Engineer: What surface of the target does the binder cover?

Analyst: The target is a DUF5640 domain-containing protein, and the binder lies across its beta strands and neighboring loops. That surface mixes aromatic and other nonpolar side chains with acidic ones. Every structure and outcome here is a computed prediction, with no binding measurements behind it.

Engineer: The target sequence is: MKNILFTLFAILILTSCSKDEEDWTELNSNNIIGYWSTGIEGTHKLLSFDEDGTGSFGIYSNATPISFQMFDYKIEEGRIYIYDVYPDEKTPYYLDCKISGTTLKVETGSEAGTYKKQK

The starting minibinder, 66 residues long, is: PARYLLVLRGIASRIDDDGDPNFEEVEIRIEADFTPEQVADIGSIFIVIRKDGYVYILAYRFERLN

A model of the two together, with the target as the first chain:
């Protein structure tokens, strides 16, 4: 069996992989649900959103949590409105972000980062 | 002192055998009497508990019942 065609095909596929385009979708109350993390080592961030309209944000140094807050949220015009933050009270604010499958990108603020969906 | 519903909410996490983090939401509700000083002190913090391979991070919220 001659495999030269398969070899050429494999090479072409490898050279084409540089066009990695993510299809961002509109954020909604269904696709945001779950746990989102920027990593597991060094300084990293965890966002969580639950179906009951509550969520959390934490910052870790390796396995050690260094800050943590709970909040209520709702989705407004593709943005996340954060309110009733505790224990450190904050004026309500928006998270500007976009989502693609298991990737969540938060554009601004202390929550800024590129998150991957966990569990 | 007055009667309160104390709600502890947060995240429990562990690293599994493959080295991947696993998370779950935790909620604990306790009905008890607290003084205003206790409510203020406890309500302004989060706590970290390490137990059975899990790390719990919990925040406190008080709801006065009467």

With binder Ile11 to Val, does the design become less sticky toward the target?

Analyst: No, it is predicted to be about equally sticky. Ile11, in the first strand, rests against target Tyr35 and Phe68. Valine is similarly branched and nonpolar, so it may serve the same purpose, but its placement is uncertain. The starting design remains the running best.

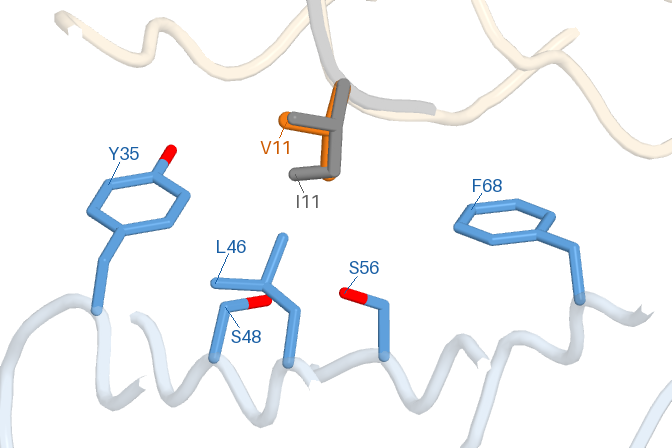
Binder Ile11 to Val, with the old side chain gray, the new one orange, and target Tyr35, Leu46, Ser48, Ser56 and Phe68 blue. In every panel, a dashed line is a polar contact in that particular model; some don't hold up in repeat predictions, and the text doesn't count them.

Engineer: Does Glu24 to Val make the binder stick better?

Analyst: No, predicted binding stays roughly where it is. Binder Glu24, in the second strand, only grazes target Tyr35, so there may be little to lose. The valine has no reliable modelled position, and the mutation is set aside.

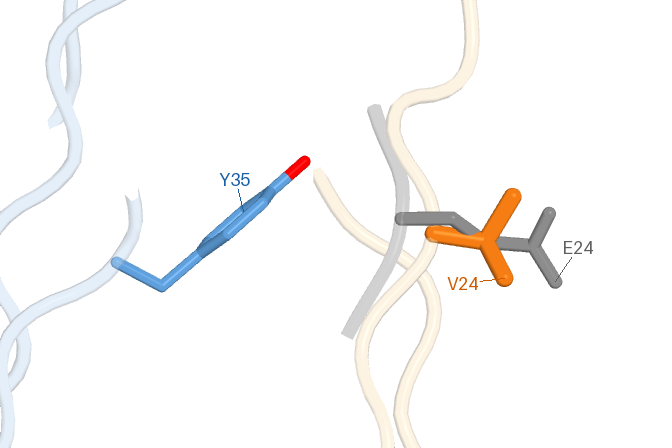
Binder Glu24 to Val, shown with target Tyr35.

Engineer: Does Phe23 to Gln reduce how well the binder holds on?

Analyst: No, the predicted hold is about the same. Binder Phe23, in the second strand, lies against target Tyr35, Leu46 and Gln118. The polar glutamine cannot be placed with confidence, so the contacts do not explain why losing the ring is tolerated. Phe23 stays.

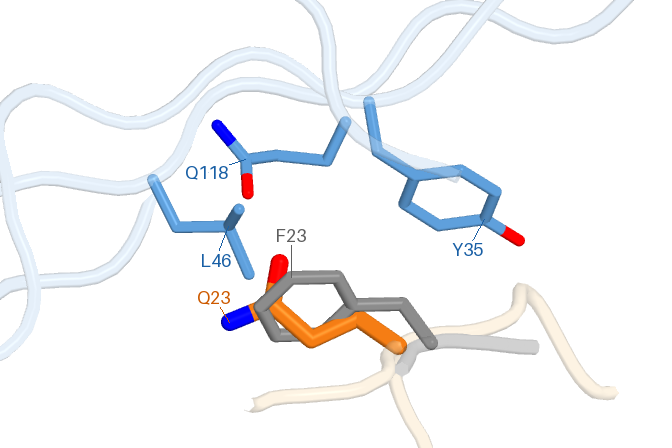
Binder Phe23 to Gln, laid onto the earlier design's pose, with target Tyr35, Leu46 and Gln118.

Engineer: Is it true that binder Gly43 to Ser would leave binding unaffected?

Analyst: Yes, essentially unaffected in the prediction. Either residue at this helix position just brushes target Pro87, and the added hydroxyl appears to find no partner on the target. The mutation is not kept.

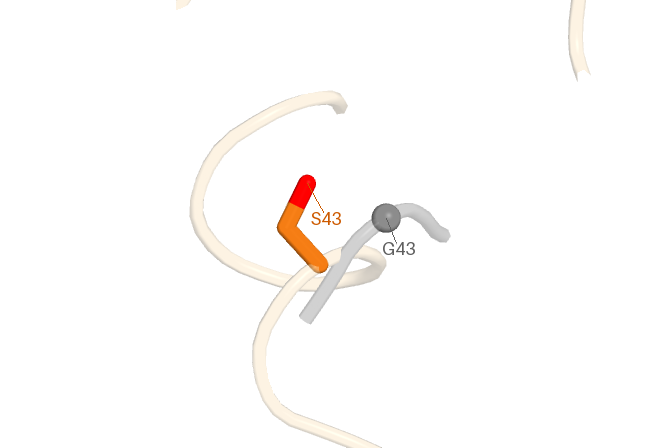
Binder Gly43 to Ser, with no target residue close enough to be drawn.

Engineer: Does binder Phe23 to Val gain or lose affinity compared with the running best?

Analyst: It loses predicted affinity. Valine may be too short to reach target Tyr35, Leu46 and Gln118 as the ring does. Since glutamine is tolerated, though, branching near the backbone could matter more than the missing ring. The pose is too uncertain to tell, and Phe23 stays.

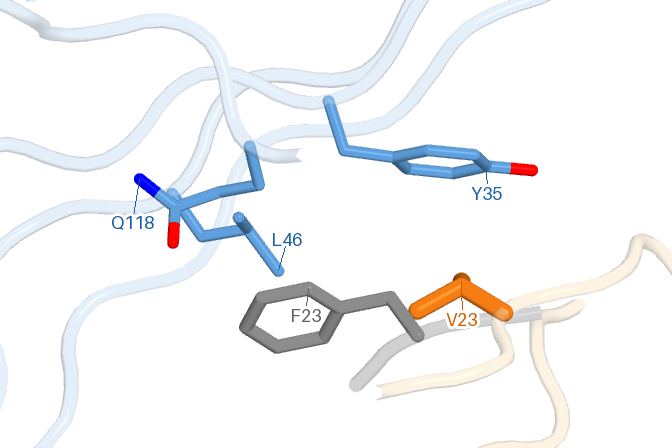
Binder Phe23 to Val, shown with target Tyr35, Leu46 and Gln118.

Engineer: With Glu25 to Arg, does the binder become less sticky?

Analyst: No, it is predicted to become stickier. Binder Glu25, in the second strand, holds a negative charge close to target Asp50 and Asp52. Arginine keeps the backbone hydrogen bond to target Tyr35 and the packing against Asp50, and adds hydrogen bonds to Ser48 and Thr54. Relief of charge repulsion is a likely reason for the gain.

Nearby, binder Arg9 gives up target Asp52 and Thr54 and settles against Met70, while binder Val55 meets target Pro65. This design becomes the running best.

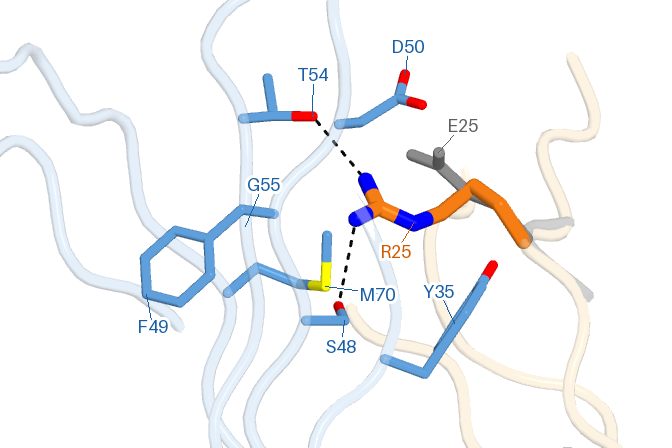
Binder Glu25 to Arg, among target residues including Tyr35, Ser48, Asp50, Thr54 and Met70.

Engineer: Does Ile57 to Trp make the binder stick better?

Analyst: No, computed binding stays roughly level. Binder Ile57, in the fourth strand, touches target Pro65 and Phe68, and tryptophan also reaches Tyr60. Binder Asp20 gains a salt bridge to target Lys119, and binder Phe46 picks up target Pro65 as binder Val55 loses it. The extra contact brings no clear benefit, so the mutation is dropped.

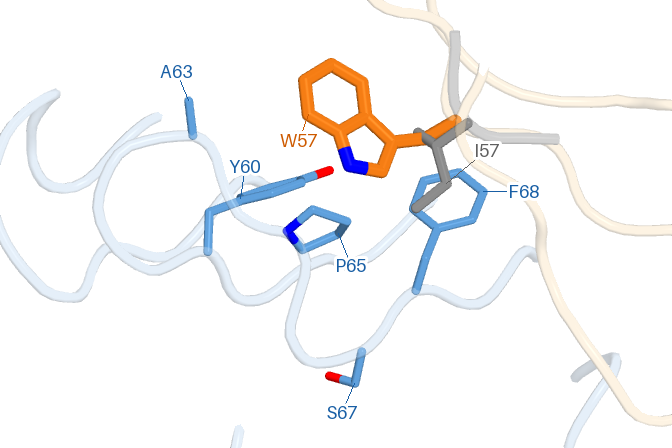
Binder Ile57 to Trp, shown with target Tyr60, Ala63, Pro65, Ser67 and Phe68.

Engineer: Does Gly10 to Arg reduce the binder's hold?

Analyst: Yes, the predicted hold is greatly reduced. Binder Gly10, in the first strand, makes only glancing contact with target Phe68 and Met70. A long, charged side chain might crowd that nonpolar patch or disturb the binder's own fold, but there is no dependable pose to show either. Gly10 stays.

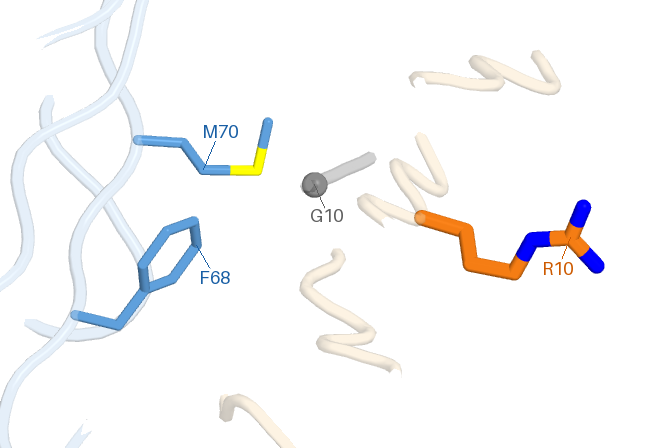
Binder Gly10 to Arg, shown with target Phe68 and Met70.

Engineer: Would binder Ile57 to Ala leave binding unaffected?

Analyst: No, predicted binding rises by a large margin. Alanine touches target Pro65 and Phe68, just as isoleucine does, so the contacts do not explain the gain. A small methyl group may let the strand seat more comfortably, although tryptophan matches isoleucine, so size alone is not the rule. Ala57 joins Arg25 in the running best.

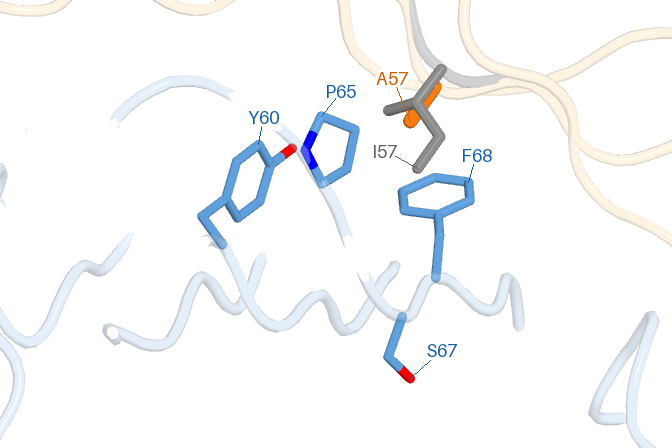
Binder Ile57 to Ala, shown with target Tyr60, Pro65, Ser67 and Phe68.

Engineer: Does the design with binder Ile11 to Tyr gain or lose affinity?

Analyst: It loses a great deal of predicted affinity. Tyrosine keeps isoleucine's contacts with target Tyr35 and Phe68 and adds Ser56. Binder Arg25 gains salt bridges to target Asp50 and Asp52, and binder Arg61 trades its hydrogen bond to the backbone of target Asp84 for a salt bridge. Those additions do not account for a loss. With valine tolerated earlier, the inference is that a bulky ring with a polar tip fits this site poorly. Ile11 stays.

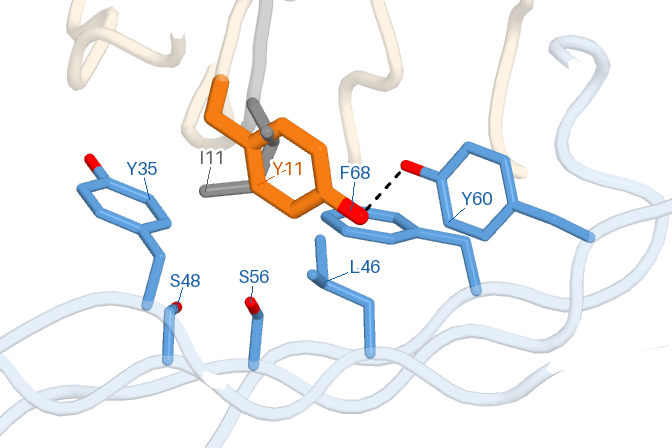
Binder Ile11 to Tyr, among target residues including Tyr35, Ser56 and Phe68.

Engineer: With Asn22 to Val, does the binder become less sticky?

Analyst: No, it is modelled as about equally sticky. Neither residue at this second-strand position keeps a consistent contact with the target, which probably explains why a polar-to-nonpolar swap matters so little. The running best is unchanged.

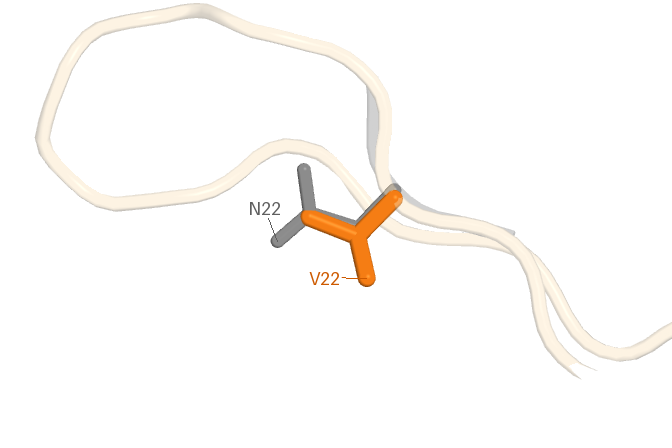
Binder Asn22 to Val, with no target residue near enough to be drawn.

Engineer: Does Ala59 to Leu make the binder stick better?

Analyst: No, it makes predicted binding worse. Binder Ala59, in the fourth strand, sits against target Phe68 and Tyr86. Leucine also reaches Gln69, Met70 and Pro87, and binder Arg25 gains a salt bridge to target Asp50 and contact with Met70. However, binder Arg61 loses its hydrogen bond to the backbone of target Asp84. The larger side chain may disturb a close fit, and Ala59 stays.

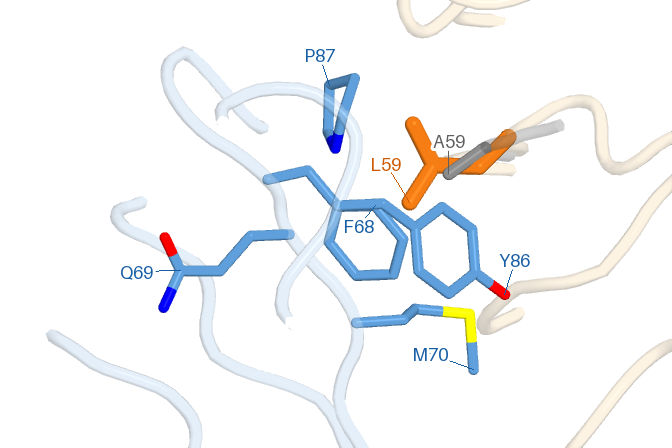
Binder Ala59 to Leu, shown with target Phe68, Gln69, Met70, Tyr86 and Pro87.

Engineer: Does binder Tyr60 to Pro reduce the hold on the target?

Analyst: No, the predicted hold becomes firmer. This fourth-strand tyrosine only skims target Tyr86, whereas proline nestles against target Pro87, and binder Ala59 gains contact with target Met70. Proline restricts the backbone and may favor a shape that suits this target loop. Pro60 is carried forward with Arg25 and Ala57.

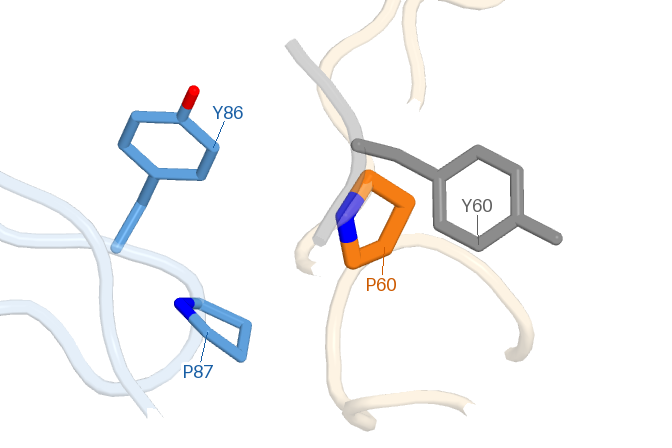
Binder Tyr60 to Pro, shown with target Tyr86 and Pro87.

Engineer: With Pro60 now beside it, does binder Ala59 to Leu gain or lose affinity?

Analyst: Predicted affinity drops again. Leucine adds target Gln69 and Pro87 to alanine's contacts with Phe68, Met70 and Tyr86. But binder Pro60 loses target Pro87, binder Phe46 loses target Ile66, and binder Arg25 loses its hydrogen bond to the backbone of target Thr54. Bulk here seems to unsettle other parts of the interface, so Ala59 stays.

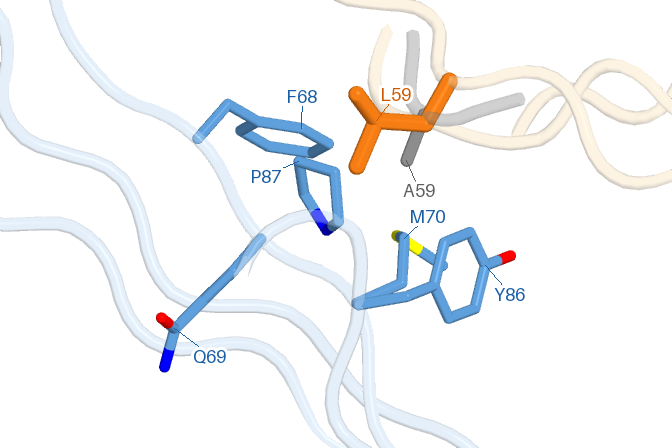
Binder Ala59 to Leu, with target Phe68, Gln69, Met70, Tyr86 and Pro87 drawn.

Engineer: How does binder Arg25 to Pro compare in affinity with the running best?

Analyst: Predicted affinity is roughly conserved. Proline gives up arginine's hydrogen bonds to target Tyr35, Ser48 and Thr54 and only lightly meets Tyr35 and Asp50. Binder Arg9, though, recovers its salt bridge to target Asp52 and its hydrogen bond and packing with Thr54. That may compensate, and it suggests that removing glutamate's charge matters more than having arginine itself. Arg25 is retained.

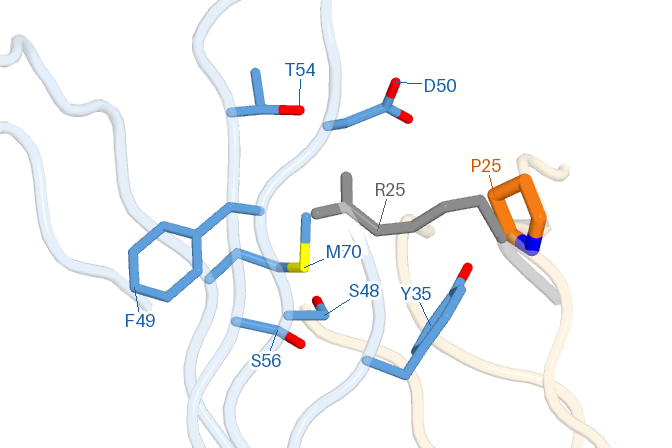
Binder Arg25 to Pro, among target residues including Tyr35, Ser48, Asp50 and Thr54.

Engineer: With Phe23 to Asn, does the binder become less sticky?

Analyst: No, it is expected to be about as sticky. Asparagine loses the ring's contact with target Leu46 but still touches Tyr35 and forms a hydrogen bond to Gln118. Binder Pro21 also meets target Gln118, while binder Arg25 gains target Met70 and loses its bond to the Thr54 backbone. Polar contact may offset the lost packing. Phe23 stays.

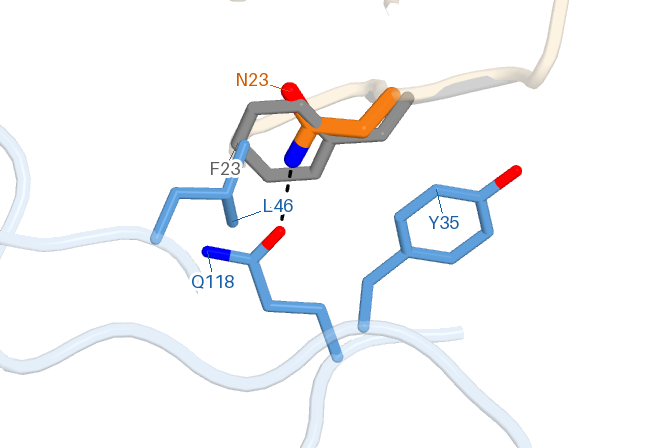
Binder Phe23 to Asn, shown with target Tyr35, Leu46 and Gln118.

Engineer: Does Asp20 to Glu make the binder stick better?

Analyst: No, predicted binding stays about where it is. Binder Asp20, in the second strand, forms a salt bridge with target Lys119, while the longer glutamate finds no lasting partner. That bridge probably contributes little, as is common for charge pairs exposed to water. The mutation is not kept.

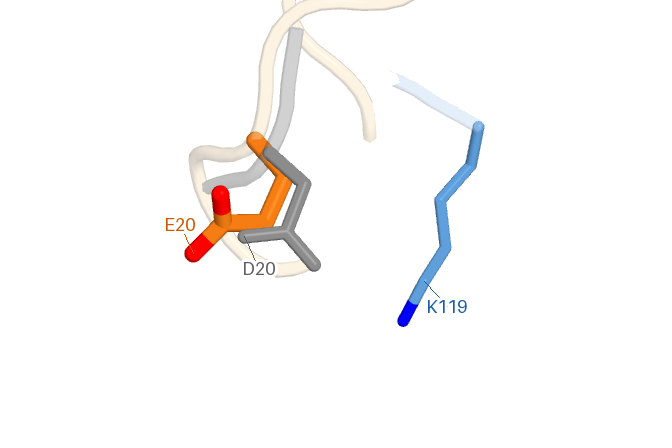
Binder Asp20 to Glu, shown with target Lys119.

Engineer: Which design ranks best overall?

Analyst: The one combining Glu25 to Arg, Ile57 to Ala and Tyr60 to Pro. It is predicted to bind far better than the start, and its interface is modelled with confidence.

Its sequence is: PARYLLVLRGIASRIDDDGDPNFERVEIRIEADFTPEQVADIGSIFIVIRKDGYVYALAPRFERLN

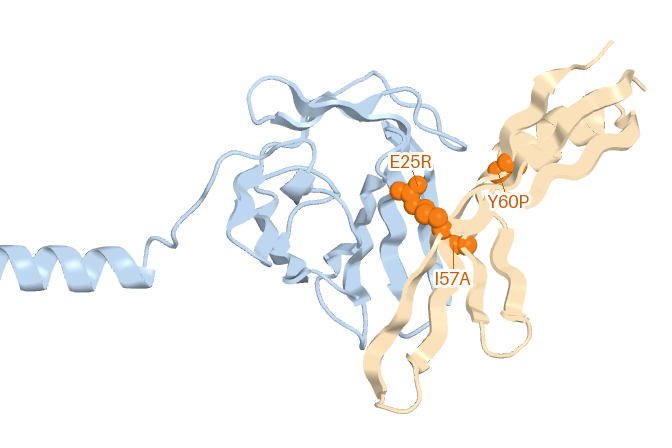
The whole final complex, with the target pale blue, the binder pale orange and the side chains that differ from the start as orange spheres.

Engineer: What does this target want from a binder?

Analyst: The predictions favor compact nonpolar side chains around target Phe68: binder Ile11 toward target Tyr35, binder Ala57 toward target Pro65, and binder Ala59 toward target Met70 and Tyr86. They also favor proline at binder position 60, against target Pro87, and a residue without negative charge at position 25, where arginine and proline fare alike.

Binder Phe46, Val48 and Val55 add packing around target Pro65, though no mutation tests them. Binder Phe23 covers target Tyr35 and Leu46, but amide side chains do about as well, and the mutations at binder positions 20, 22, 24 and 43 make little difference.

On the binder, the predictions disfavor arginine in place of Gly10 and tyrosine at 11 most strongly, followed by valine at 23, glutamate at 25 and leucine at 59. They favor a close fit and compatible charge over simply touching more of the target.